A loop tryptophan, flanked by an arginine and an aspartate, is the landmark of this site on a PPC domain-containing protein from Gammaproteobacteria. The binder is a 123-residue nanobody. All structures and binding outcomes described here are computed rather than measured.

Target sequence: MNSKEMGSGPVLVVGYQAGSDCGGLSESNLSADKGNWLHYSVEVPAGMSSLQVNIAGGSGDADLYVREGSQPTLSSYDCRPWVDGNEESCSIDNPAATSWHISIYGYSDFSGVSLNAQWQP

Starting nanobody: QVQLVESGGGLVQAGGSLRLSCTASGRTSDLYVMAWFRQAPGKERDRVSAISLFHDNTWYHDSVKGRFTISRDNAKNTVYLQMNSLKPEDTAVYYCAAALEDGRLREEDVDYWGQGTQVTVSS

Backbone model:
């Protein structure tokens, strides 16, 4: 991860990725009981070619939800991988320059889950 | 308030194909997901495939990926399971299932079940 160009808007950089236009969110050791939510968001700058969101690791069954503009619900989302376990990803092509909400739902109790969200030009 | 009726089961030779249908009737506007489960003799009922009625999501158990295809016709409130390259291990009663919540549909989340249809794959 190198050479990046920051976009025109504010950049929230929780994790890392090369280039001034790259950015995202990184969380580790996440947990929740069945039926509970963890909610996050990122502000994606204009002109990005992708937003990549992944959860991985840990135990239990966490479900990833991604939604443009507002928090996901169980039935309202732009991406929810239908995969058992905690290895889930969403790839959004040409994401709108707005808030993107990223939520993790406890389909069963889960612990030790990592979240990485990254946009790139 | 929702009834699910399966059809299309039967006896088929290994390597053959079969298409199951499940039609929902009643108050179907609240359904988000339909799915197929199966139960082989002496085993627990297990998930086979699921399809979202609103989104582009499908899910397949690893043992059927590449061989089975789930599809839907919302105008007819019907989902289909196209089963190709059938194996004796696919022998089971196949159940249609539906849920009021979105998701890949675990057994505990099923709101409505069909009566089941027998699929027998002879060697």
């Amino acid at each position: 991860m190198n050479s990046k160009e920051m976009g025109s808007g504010p950049v929230l950089v929780v994790g890392y990725q090369a280039g001034s236009d790259c950015g995202g969110l990184s969380e580790s050791n996440l947990s929740a009981d069945k039926g509970n939510w963890l909610h996050y968001s990122v502000e994606v700058p204009a002109g990005m070619s992708s937003l990549q969101v992944n959860i991985a690791g840990g135990s239990g069954d966490a479900d990833l939800y991604v939604r443009e503009g507002s928090q996901p619900t169980l039935s309202s989302y732009d991406c929810r991988p239908w995969v058992d376990g905690n290895e889930e990803s969403c790839s959004i092509d040409n994401p709108a320059a707005t808030s993107w909400h990223i939520s993790i739902y406890g389909y069963s109790d889960f612990s030790g889950v990592s979240l990485n969200a990254q946009w790139q030009p | 308030q929702v009834q699910l009726v399966e059809s299309g089961g039967g006896l088929v030779q290994a390597g053959g194909s079969l298409r199951l249908s499940c039609t929902a009737s009643g108050r179907t506007s609240d359904l988000y997901v339909m799915a197929w489960f199966r139960q082989a003799p002496g085993k627990e009922r297990d998930r086979v495939s699921a399809i979202s009625l609103f989104h582009d999501n499908t899910w397949y158990h690893d043992s059927v990926k590449g061989r089975f295809t789930i599809s839907r016709d919302n105008a007819k409130n019907t989902v289909y399971l196209q089963m190709n390259s059938l194996k004796p291990e696919d022998t089971a009663v196949y159940y249609c299932a539906a849920a009021l919540e979105d998701g890949r549909l675990r057994e505990e989340d099923v709101d409505y079940w069909g009566q089941g249809t027998q699929v027998t794959v002879s060697s």

Numbering is sequential along each chain and follows no antibody scheme. Initially, binder residues Val33, Ser52, Asn57, Trp59 and Arg104 surround that tryptophan, Trp82, while framework Arg47 pairs with target Asp84. Each trial makes one mutation in the template, the best design so far.

## Trial 1: R106G

Under R106G, the predicted affinity of this binder moves downward. In the template, Arg106 of CDR3 forms a salt bridge with target Asp61, lies against target Tyr107 and hydrogen-bonds to it through the backbone. Glycine removes the side chain and probably loosens the loop, and the variant cannot be placed reliably on the target.

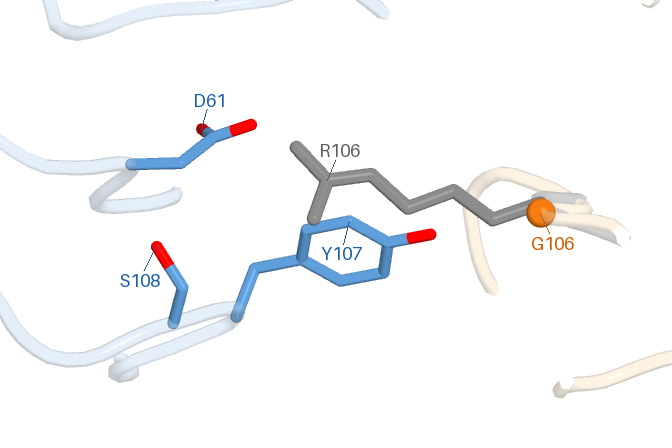
R106G near target Asp61, Tyr107 and Ser108, with the old residue in gray, the new in orange and the target's in blue. In every panel, a dashed line is a polar contact in that particular model; the text follows the consensus of the predictions, so the two can differ.

## Trial 2: R104Y

Predicted binding strength for the R104Y variant seems lower than for the template. Arg104, in CDR3, forms salt bridges with target Asp61, Asp63 and Asp84, touches Trp82 and Val83, and hydrogen-bonds to the Val83 backbone. The variant's position is uncertain, but a neutral tyrosine is presumably a poor partner for three carboxylates.

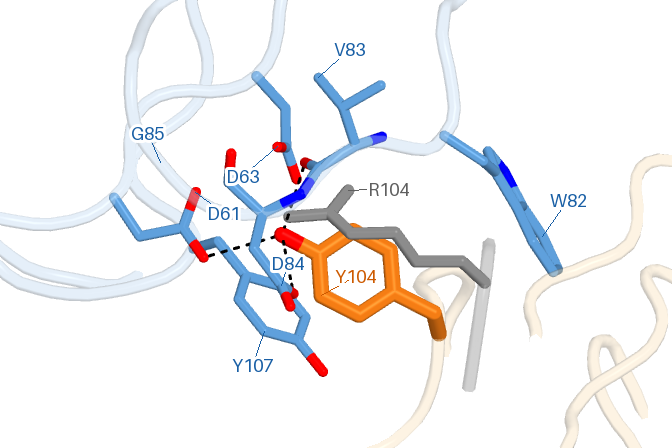
R104Y among target Asp61, Asp63, Trp82, Val83 and Asp84.

## Trial 3: T58W

What T58W does to this binder is lower its computed affinity. Thr58 of CDR2 only grazes target Trp82, and no dependable binding mode emerges with tryptophan. So slight a contact does not explain the loss.

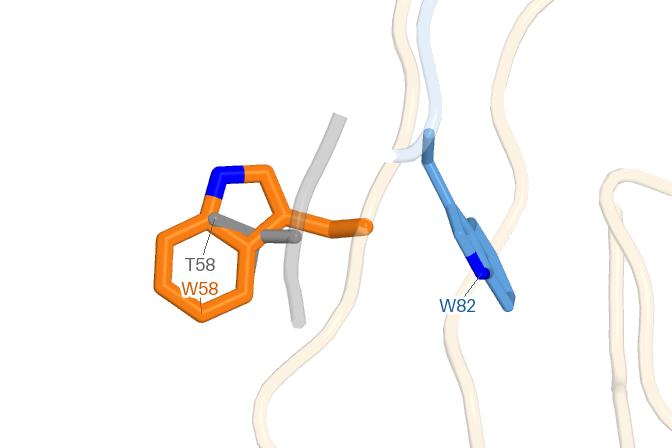
T58W beside target Trp82.

## Trial 4: L105P

With L105P, modelled affinity is improved over the template. Leu105 of CDR3 hardly reaches target Tyr107, whereas Pro105 makes a backbone hydrogen bond to it. Binder Arg47, Asn57 and Trp59 gain hydrogen bonds to target Tyr107, Arg80 and Asp84 respectively, and binder Arg104 is no longer close to the like-charged Arg80. Binder Asp102 and Arg106 each give up a hydrogen bond. Proline may hold the loop in a better-fitting shape, and the mutation is carried forward.

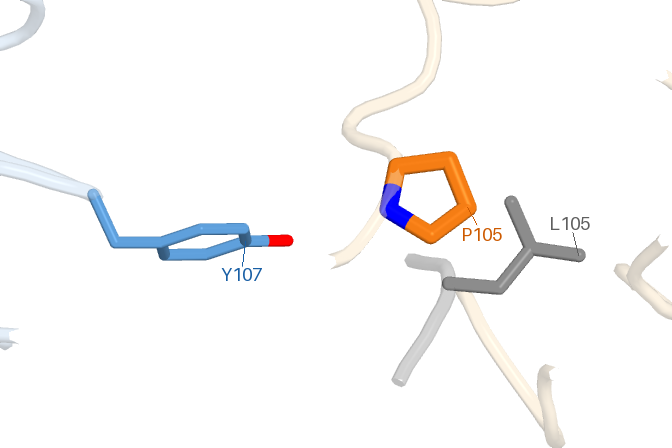
L105P beside target Tyr107.

## Trial 5: H55F

Under H55F, predicted affinity moves sharply downward. His55 of CDR2 rests on target Tyr77 and hydrogen-bonds to the backbone of Ser75. Phenylalanine keeps a ring but cannot make that bond. The variant finds no convincing placement, which leaves the cause uncertain.

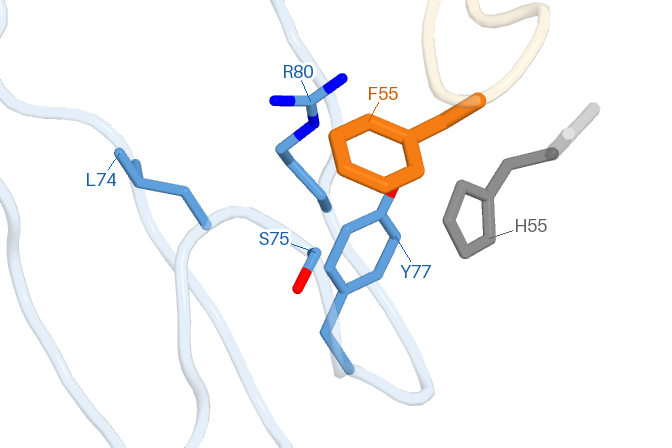
H55F near target Leu74, Ser75, Tyr77 and Arg80.

## Trial 6: N57E

Computed binding strength for the N57E variant seems higher than for the template. Asn57 of CDR2 hydrogen-bonds to target Tyr77 and Arg80 and touches Trp82. Glutamate keeps the bond to Tyr77, lies against all three residues and forms a salt bridge with Arg80. Its charge and longer reach probably suit this basic spot. Glu57 joins Pro105 in the template.

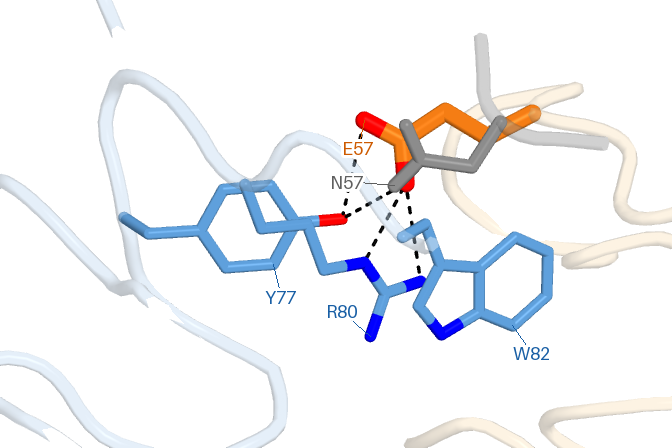
N57E with target Tyr77, Arg80 and Trp82.

## Trial 7: S52Y

The effect of S52Y on this binder is to lower its expected affinity greatly. Ser52 of CDR2 sits directly against target Trp82. The tyrosine variant yields no trustworthy complex, plausibly because a large ring has no room where serine fits.

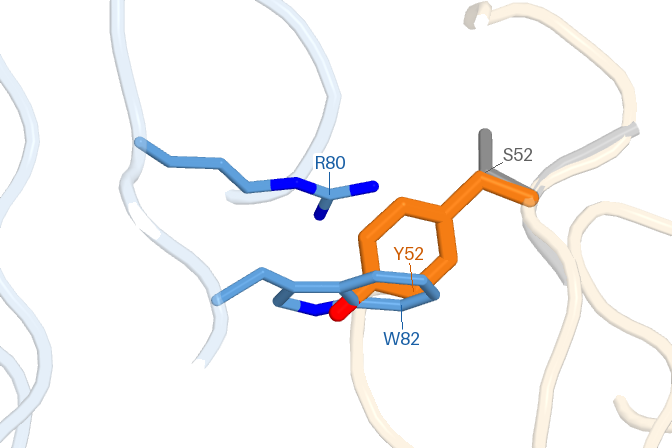
S52Y, laid onto the template's pose, near target Arg80 and Trp82.

## Trial 8: H55F

With H55F, now made alongside Glu57, predicted affinity is roughly retained from the template. Here binder His55 hydrogen-bonds to both target Tyr77 and the Ser75 backbone; phenylalanine loses these bonds but still rests on Tyr77. The contrast with trial 5 suggests that the cost depends on the neighbours, perhaps because Glu57 now secures CDR2. The template keeps His55.

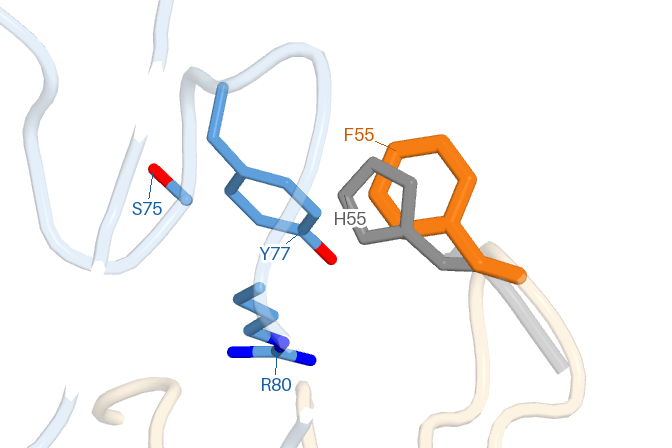
H55F near target Ser75, Tyr77 and Arg80.

## Trial 9: G103L

Under G103L, the modelled affinity of this binder moves upward. Gly103 of CDR3 only skims target Tyr65, Leu74, Arg80 and Trp82. Leucine settles against target Leu74 and Tyr105, apparently filling a hydrophobic space that glycine leaves empty. Binder Asp102 and Arg104 also gain backbone hydrogen bonds to target Arg80 and Tyr107 respectively, although binder Trp59 loses its hydrogen bond to Asp84. Leu103 enters the template.

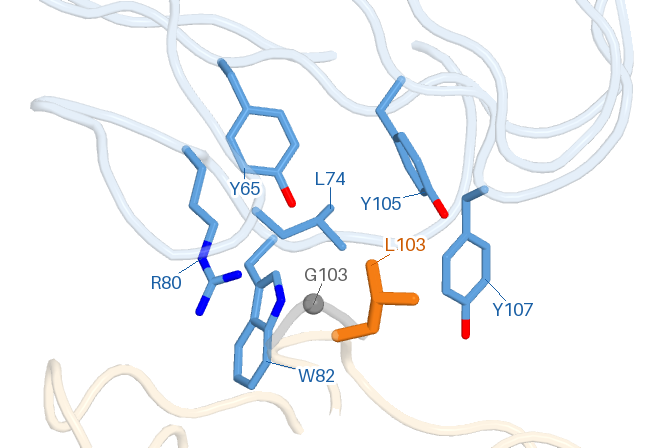
G103L among target Tyr65, Leu74, Arg80, Trp82 and Tyr105.

## Trial 10: R106Y

Predicted binding strength for the R106Y variant seems far lower than for the template. Binder Arg106 now lies near the like-charged target Lys34, but rests on Tyr107 and hydrogen-bonds to its backbone. Tyrosine keeps only the packing. The lost bond may matter, since neither removing the repulsion nor a new salt bridge from binder Asp109 to Lys34 compensates.

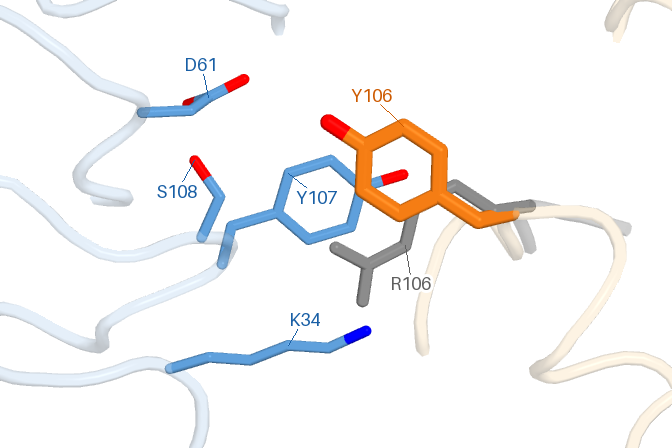
R106Y near target Lys34, Asp61, Tyr107 and Ser108.

## Trial 11: D102I

What D102I does to this binder is lower its computed affinity steeply. Asp102 of CDR3 touches target Ser75 and holds Arg80 through a salt bridge and a backbone hydrogen bond. Isoleucine adds contact with target Leu74 but forfeits the salt bridge, while binder Tyr32 and Ser52 lose their contacts with Ser75 and Trp82. Charge appears more valuable here than extra hydrophobic surface.

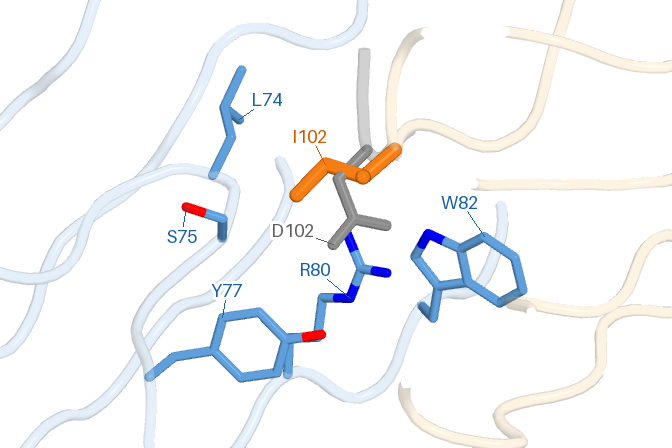
D102I near target Leu74, Ser75 and Arg80.

## Trial 12: R104F

With R104F, expected affinity is greatly diminished versus the template. Of the binder arginine's contacts, phenylalanine retains only the backbone hydrogen bond to target Tyr107. The salt bridges to Asp61, Asp63 and Asp84 vanish, as does the packing against Trp82, Val83 and Tyr107. As with tyrosine, a neutral ring seems ill suited to this acidic cluster.

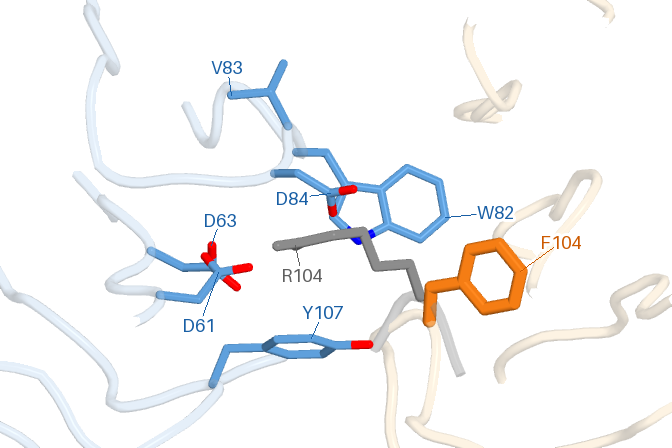
R104F among target Asp61, Asp63, Trp82, Asp84 and Tyr107.

## Trial 13: R104M

Under R104M, predicted affinity moves far downward. Methionine, long and flexible like arginine, preserves contact with target Trp82 and the backbone bond to Tyr107, but forms no salt bridges. Binder Tyr32, Arg47 and Trp59 also lose contacts. Together, the replacements at position 104 point to arginine's charged, hydrogen-bonding tip as the important feature.

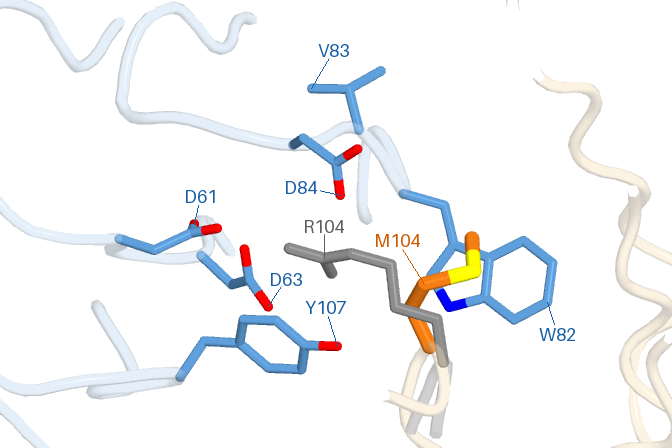
R104M among target Asp61, Asp63, Trp82, Asp84 and Tyr107.

## Trial 14: L103I

Modelled binding strength for the L103I variant seems about level with the template. Isoleucine stays against target Tyr105 and exchanges Leu74 for Tyr107, apparently an even trade between aliphatic side chains of equal size. The template keeps Leu103.

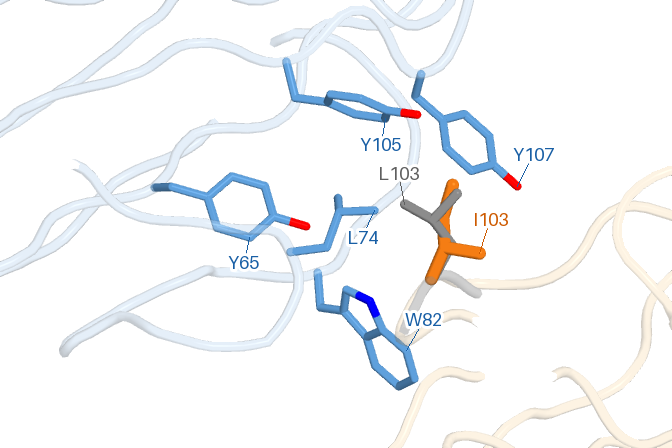
L103I near target Leu74, Tyr105 and Tyr107.

## Trial 15: L103F

The effect of L103F on this binder is a large fall in predicted affinity. Phenylalanine touches target Leu74 and Tyr107 but loses Tyr105, which both leucine and isoleucine reach. Hydrophobicity alone seems insufficient, and the larger, flat ring may be the wrong shape for this space.

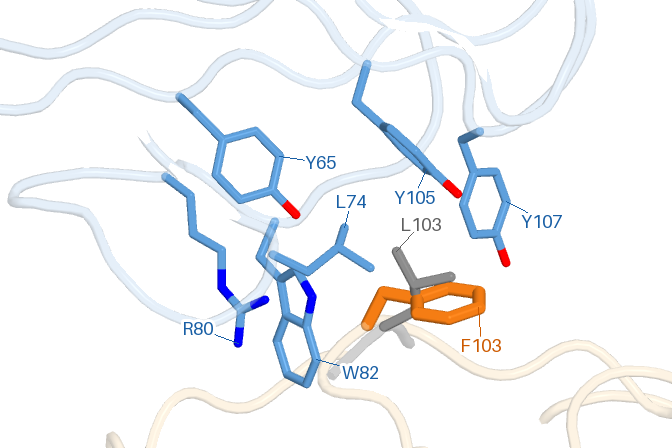
L103F near target Leu74, Tyr105 and Tyr107.

## The resulting design

The best design combines L105P, N57E and G103L. It is predicted to bind far better than the starting nanobody, and its interface is modelled with confidence.

Final nanobody: QVQLVESGGGLVQAGGSLRLSCTASGRTSDLYVMAWFRQAPGKERDRVSAISLFHDETWYHDSVKGRFTISRDNAKNTVYLQMNSLKPEDTAVYYCAAALEDLRPREEDVDYWGQGTQVTVSS

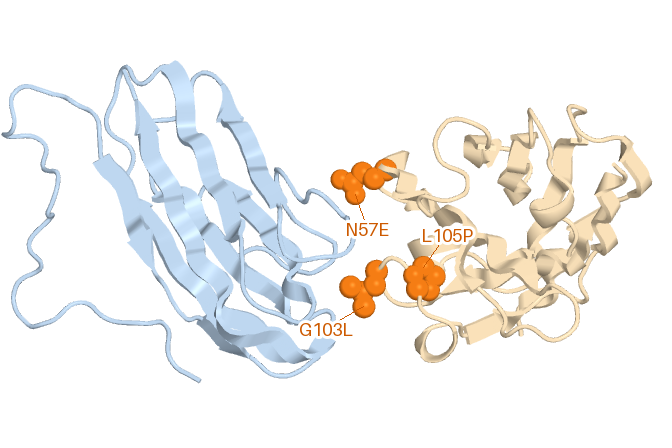
The whole final complex, with the target in pale blue, the binder in pale orange and the side chains that differ from the start as orange spheres.

The predictions favor a binder that answers the target's charges. They call for arginine at binder position 104, facing target Asp61, Asp63 and Asp84, and for acidic side chains at 57 and 102, both paired with target Arg80. Elsewhere in CDR3 they favor leucine or isoleucine at 103, against target Tyr105, with proline at 105 and arginine at 106 beside target Tyr107.

Around target Trp82, the favored binder keeps a small serine at 52 and threonine at 58. Histidine is the safer choice at 55, where phenylalanine is tolerated only in the template carrying Glu57. Binder Tyr32, Val33, Arg47, Trp59 and Glu108, the last paired with target Lys34, complete the modelled interface but remain untested. The changes to avoid, by these predictions, are neutral replacements at 102, 104 and 106 and bulky aromatic side chains at 52, 58 and 103.